Side-chain edits in a nanobody against carboxymuconolactone decarboxylase

The target is a bacterial carboxymuconolactone decarboxylase.

Target sequence: MSDKPSGAQLLYGDIAPRLAGFSDNVLYKEVWGNDTLSPRDRSLITCAALVVLGRTEQMPVHFPKAMENGVSQEEMAEMITHLAFYAGWPTSVSAIQRLKEVVQE

Starting nanobody, numbered sequentially along the chain: QWQLVESGGGLVQAGGSLRLSCTASGFKPRFYAVGWYRQTAGNEREWVAFISKDGLTRYADSVKGRFTISRDNAKNTVYLQMNSLKPEDTAVYYCATYIGYFPEPVSWGQGTPVTVSS

Predicted starting complex, target first:
Amino acid sequence: MSDKPSGAQLLYGDIAPRLAGFSDNVLYKEVWGNDTLSPRDRSLITCAALVVLGRTEQMPVHFPKAMENGVSQEEMAEMITHLAFYAGWPTSVSAIQRLKEVVQE
Amino acid sequence: QWQLVESGGGLVQAGGSLRLSCTASGFKPRFYAVGWYRQTAGNEREWVAFISKDGLTRYADSVKGRFTISRDNAKNTVYLQMNSLKPEDTAVYYCATYIGYFPEPVSWGQGTPVTVSS
Repeated sequence: MSDKPSGAQLLYGDIAPRLAGFSDNVLYKEVWGNDTLSPRDRSLITCAALVVLGRTEQMPVHFPKAMENGVSQEEMAEMITHLAFYAGWPTSVSAIQRLKEVVQE
Repeated sequence: QWQLVESGGGLVQAGGSLRLSCTASGFKPRFYAVGWYRQTAGNEREWVAFISKDGLTRYADSVKGRFTISRDNAKNTVYLQMNSLKPEDTAVYYCATYIGYFPEPVSWGQGTPVTVSS
């Protein structure tokens, strides 16, 4: 293990070192480092995909990141509300519950 | 704002034990992981131990079998139990939080110094 392991390396790098390497070096360095889309836009897109796919375990990872990148809580709630009409009501209710847990004390 | 406060550092004789604490505020404990790092003068911080939100633990080779990391989510606190301490363990110890698999910690504490004398 390096002296400064990444989050991916700590979570799963022992079992999936190539996945952790792609996460660090391609996803976060190259894709998220490309400025054609702002970090805000990338976060909003990522969060929308997680909502539609029902990835409730990853919402607490990316919902706070999106707010750090400039998406307000009100904008997050509106994104989830919007998606109820494209991806279904239960999908959006699950996502709203995850947002509520992230933003409340 | 996420705030981290370390405590429990001090002076201890080689072979002794210390228990460090890291208390967090400003985010729900079920959503974060904690890493412990240490830093000696003139060097970069080095990773020591990690505990995920779900209790997965990892340790640097230099501390395996001597250090144990644990968490108490009700108290919003992570502990580092340091046994069989060696002079080489002398450093300022920092806790840091991760959310998920992002490459770098999102917040750092101010550090607690540990000195292990011969």

All structures and changes in binding described here are computed predictions, not laboratory measurements.

1. R30H, in the nanobody's CDR1, is predicted to be severely damaging. R30 forms a salt bridge with target E101, although it also lies near the positive target R98. Histidine is shorter and mostly uncharged, so losing that bridge is a plausible cause, but the variant cannot be placed reliably on the target. The starting design remains the running best.

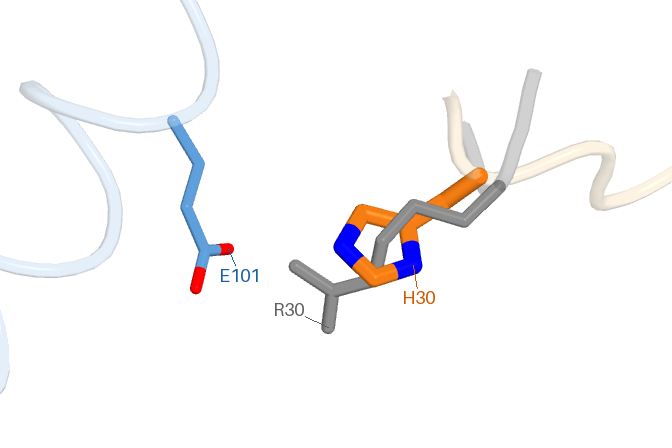
R30H beside target E101, with the old side chain gray, the new one orange and the target blue. These views use one predicted model apiece and draw its polar contacts as dashes; a bond that most other predictions lack is treated as absent in the text.

2. R58S, in CDR2, lowers predicted affinity. Arginine reaches far enough to hydrogen bond with the backbone of target Q9 and L10 and to form a salt bridge with target D14. Serine only grazes L10, which suggests that this site needs length and positive charge. R58 stays.

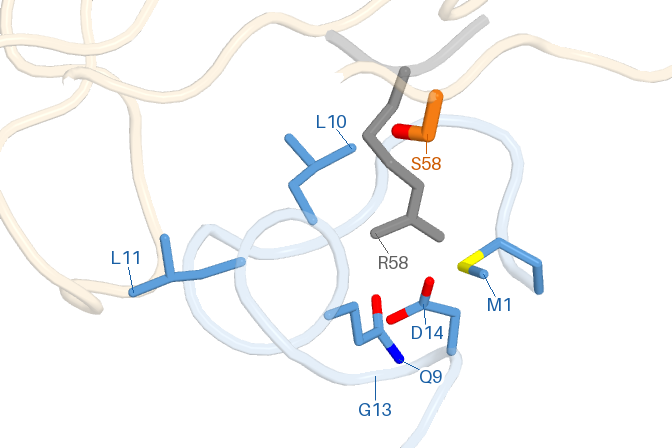
R58S with target Q9, L10 and D14.

3. R30N in CDR1 and P103N in CDR3 together make the modelled interaction far weaker, and neither is kept. The first removes the charge that pairs with target E101. The second replaces a rigid proline that rests against target Y28 and makes a backbone hydrogen bond with target G7. No dependable binding geometry emerges, and either edit could be responsible.

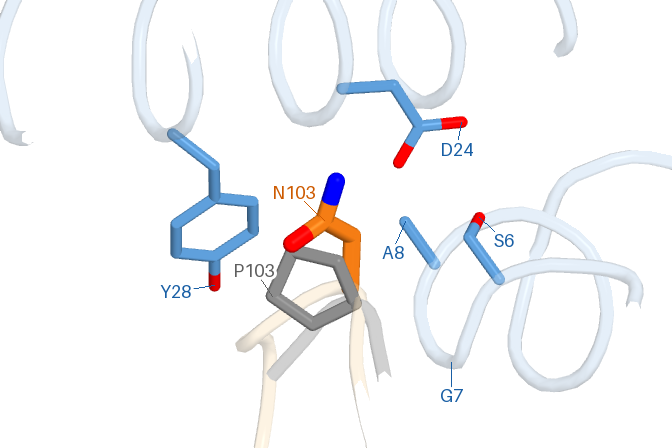
P103N with target G7, D24 and Y28.

4. K28T in CDR1, combined with F102Y in CDR3, is predicted to destabilize the complex greatly. K28 lies against target E101, while F102 nestles among target Y28, V61, H62 and K65. An added hydroxyl may fit poorly there, but the variant's placement is uncertain and the edits cannot be separated. Both are dropped.

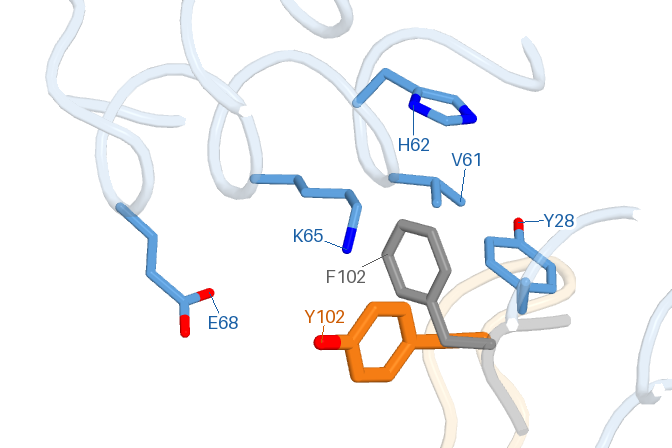
F102Y among target Y28, V61, H62 and K65.

5. L56F in CDR2 and I99Y in CDR3 are jointly predicted to be advantageous. Position 56 loses its contact with target L11. Position 99 trades target V61 for packing against target P64 and K65 and a hydrogen bond to target E68, while nanobody Y32 also meets P64. These additions may outweigh the losses, though neither edit is tested alone. This variant becomes the running best.

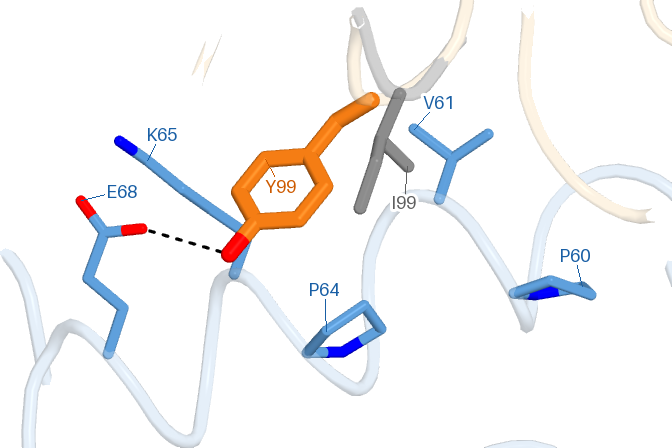
I99Y with target V61, P64, K65 and E68.

6. With P103Y, in CDR3, the modelled interaction gets weaker. Tyrosine spreads over target S6, D24, Y28 and K29, but the backbone hydrogen bond to target G7 disappears. Elsewhere, nanobody R30 and R58 gain contacts and Y32 loses one. Proline may hold the loop in a shape that matters more than extra contact area, and it is retained.

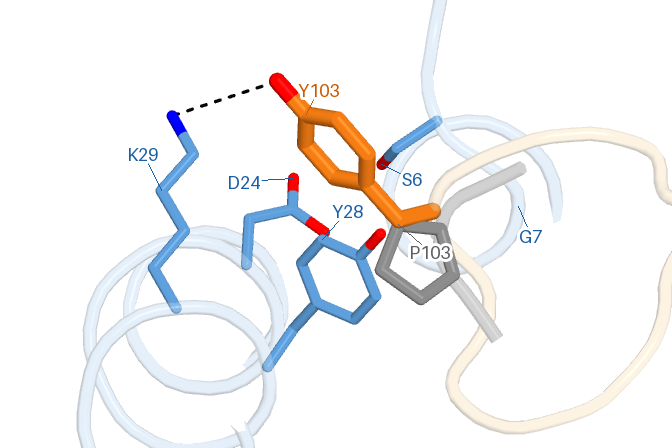
P103Y with target S6, G7, D24, Y28 and K29.

7. F56L in CDR2, together with Y101G in CDR3, raises predicted affinity. The restored leucine meets target L11 again. G101 gives up tyrosine's packing and its hydrogen bond to target H62, yet keeps the backbone hydrogen bond with target A8. Meanwhile, nanobody Y99 settles against target V61 and E68, and R58 against target L10. The ring at 101 appears dispensable, although the gain cannot be assigned to one edit. Both carry forward.

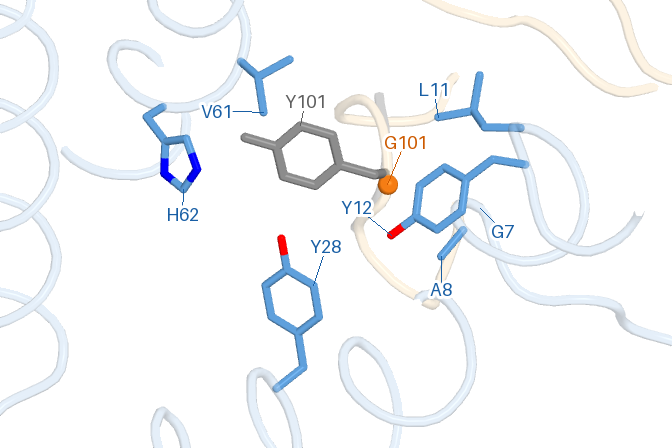
Y101G with target A8, L11, Y28 and H62.

8. R58Y, in CDR2, gives much lower predicted affinity and is discarded. The resulting arrangement is too uncertain to read contacts from. Tyrosine is large but cannot replace the salt bridge to target D14. Taken with R58S, this suggests that arginine's charge and its hydrogen bonds to the target backbone matter more than bulk.

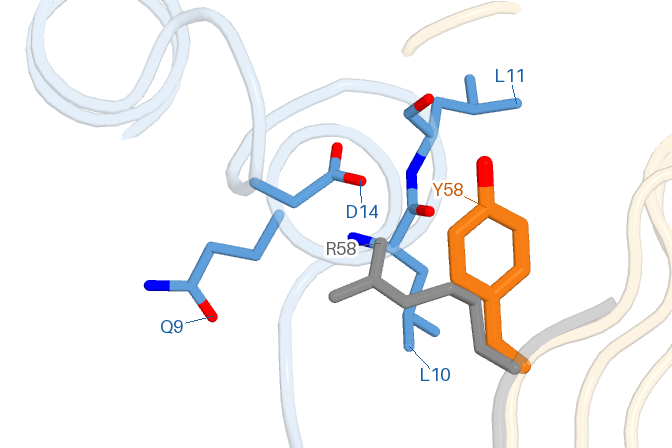
R58Y laid onto the earlier design's pose, near target Q9, L10 and D14.

9. F50Y, in CDR2, is predicted to be tolerated, with essentially no change. Phenylalanine covers target L10 and L11, whereas tyrosine keeps only L10. Either ring seems to serve on this hydrophobic patch, and the hydroxyl brings no evident benefit. The running best keeps F50.

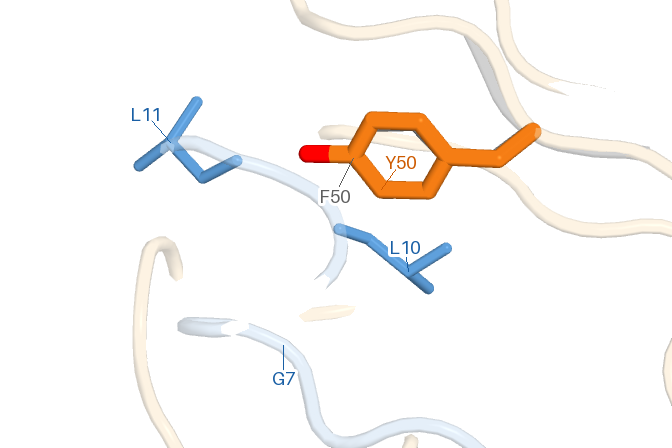
F50Y with target G7, L10 and L11.

10. R30Y, in CDR1, is predicted to be strongly destabilizing. In the running best, R30 only brushes target E101, so a broken salt bridge is not a sufficient explanation. Tyrosine leans on target P60 and R98, and nanobody F27 gains contact with E101. However, nanobody F31 loses P60 and E101, and framework W2 loses target P64. The ring may displace its neighbours, and the edit is dropped.

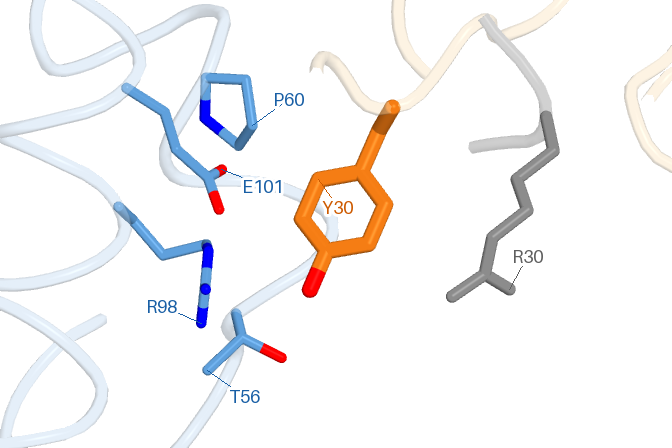
R30Y near target P60, R98 and E101, with the old binder laid onto the new pose.

11. A33G, in CDR1, is predicted to stabilize the complex. Neither residue makes a consistent contact with the target, so the contacts do not explain the gain. Glycine might let the loop adjust, but that is conjecture. G33 joins the running best.

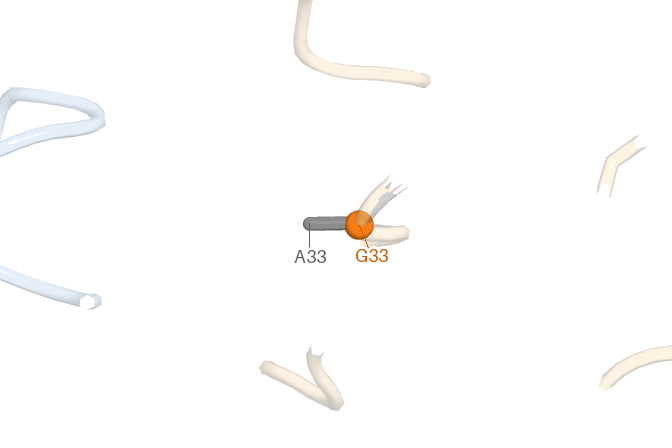
A33G, with no target residue close enough to be drawn.

12. F31I and Y32T, both in CDR1, are predicted to be highly damaging. F31 lies against target P60 and E101, while Y32 rests on P60 and hydrogen bonds to its backbone. I31 makes no lasting contact, T32 merely skims target L11 and V61, and nanobody Y99 loses target K65. The smaller, branched side chains probably cannot span the gap, though their separate effects are unknown. Both aromatic residues stay.

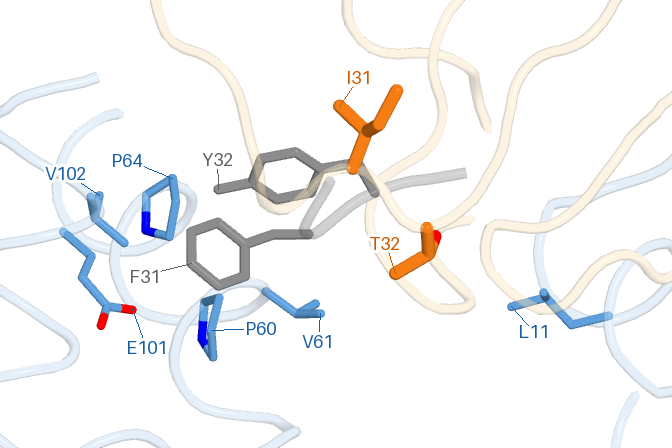
F31I and Y32T with target L11, P60, V61 and E101.

13. Y32W, in CDR1, makes the modelled interaction much weaker. Tryptophan sits against target P64, giving up tyrosine's packing and hydrogen bond at target P60, and nanobody Y99 loses target V61. New hydrogen bonds from nanobody K28 and Y98 to the target backbone do not compensate. The site seems to need tyrosine's particular shape and hydroxyl, so Y32 remains.

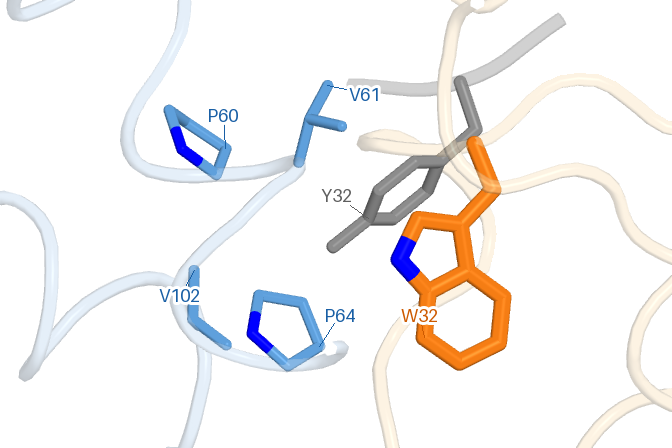
Y32W with target P60, V61 and P64.

14. Y99E, in CDR3, lowers predicted affinity. Glutamate forms a salt bridge with target K65, but it gives up tyrosine's broad packing and puts a negative charge beside target E68, previously a hydrogen bond partner. Repulsion and the cost of drawing a charge out of water may exceed the benefit of the bridge. The running best is unchanged.

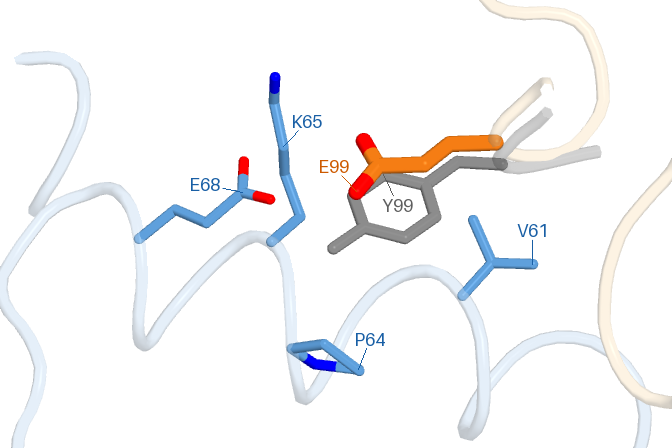
Y99E with target V61, P64, K65 and E68.

15. Y99A, in CDR3, makes the modelled interaction stronger. Alanine keeps only the contact with target V61, giving up target P64, K65 and E68. Elsewhere, nanobody F31 gains packing against target R98, and nanobody Y98 hydrogen bonds to the backbone of target P5. That bond also appears with Y99E, so it cannot by itself ensure a gain. A small, neutral residue may let the surrounding loops seat better, which would point to charge as glutamate's main problem. A99 is carried forward.

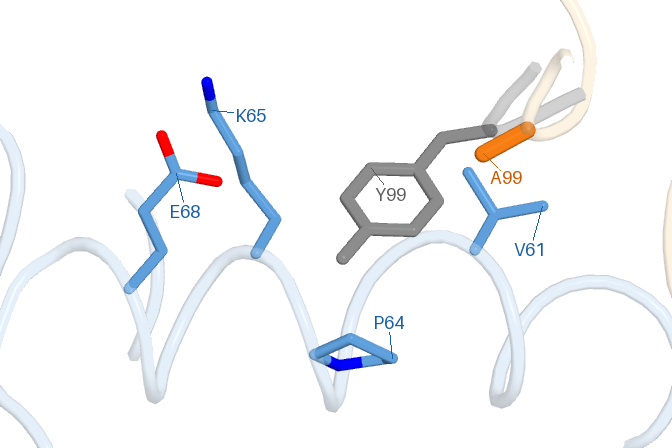
Y99A with target V61, P64, K65 and E68.

16. G100D and F102Y, both in CDR3, are predicted to destabilize the complex severely. Aspartate adds a charge with only glancing contacts and no salt bridge. Y102 keeps the backbone hydrogen bond with target G7 but loses target V61 and H62, while nanobody Y32 comes away from target P60 and F31 from target R98. Both variants containing F102Y fare badly, which casts suspicion on the hydroxyl, but neither isolates it. These edits are not kept.

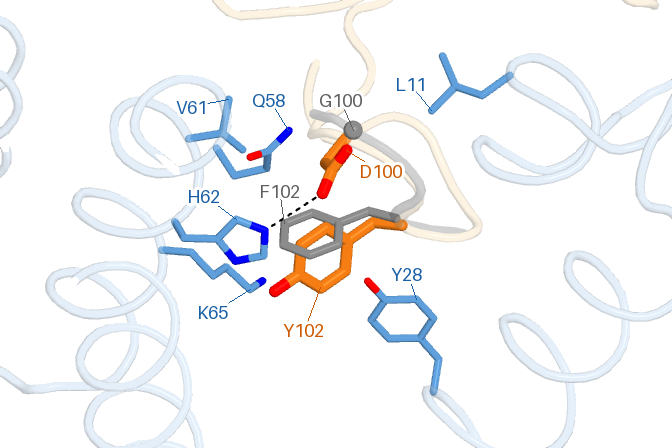
G100D and F102Y with target Y28, Q58, V61, H62 and K65.

The overall best is variant 15, which differs from the start by A33G, I99A and Y101G. Its predicted affinity is far higher, and its interface is modelled with confidence.

Final sequence: QWQLVESGGGLVQAGGSLRLSCTASGFKPRFYGVGWYRQTAGNEREWVAFISKDGLTRYADSVKGRFTISRDNAKNTVYLQMNSLKPEDTAVYYCATYAGGFPEPVSWGQGTPVTVSS

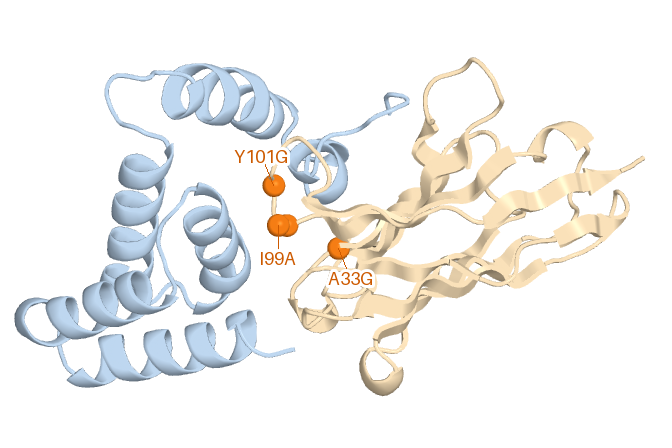
The whole final complex, with the target pale blue, the nanobody pale orange and the side chains that differ from the start as orange spheres.

For this target, the predictions favor a binder that grips the N-terminal stretch with both backbone and side chains. Nanobody W47, G101 and F102 pair their backbones with target D3, A8 and G7, respectively. The hydrophobic side chains of nanobody W47, F50, L56 and Y98 cover the patch at target L10 and L11, with tyrosine tolerated at 50. Arginine is preferred at 58, where it reaches both target D14 and the nearby backbone.

Around target P60 and E101, the predictions favor arginine at binder position 30, phenylalanine at 31 and tyrosine at 32, followed by glycine. In CDR3, they favor small, uncharged residues from 99 to 101, then phenylalanine and proline against target Y28. The preferences at 31, 100, 101 and 102 rest only on paired edits.

The predictions argue against replacing binder R30 or R58, placing an acidic side chain beside target E68, or enlarging binder positions 32 and 103, where new contacts come at the expense of hydrogen bonds to the target backbone.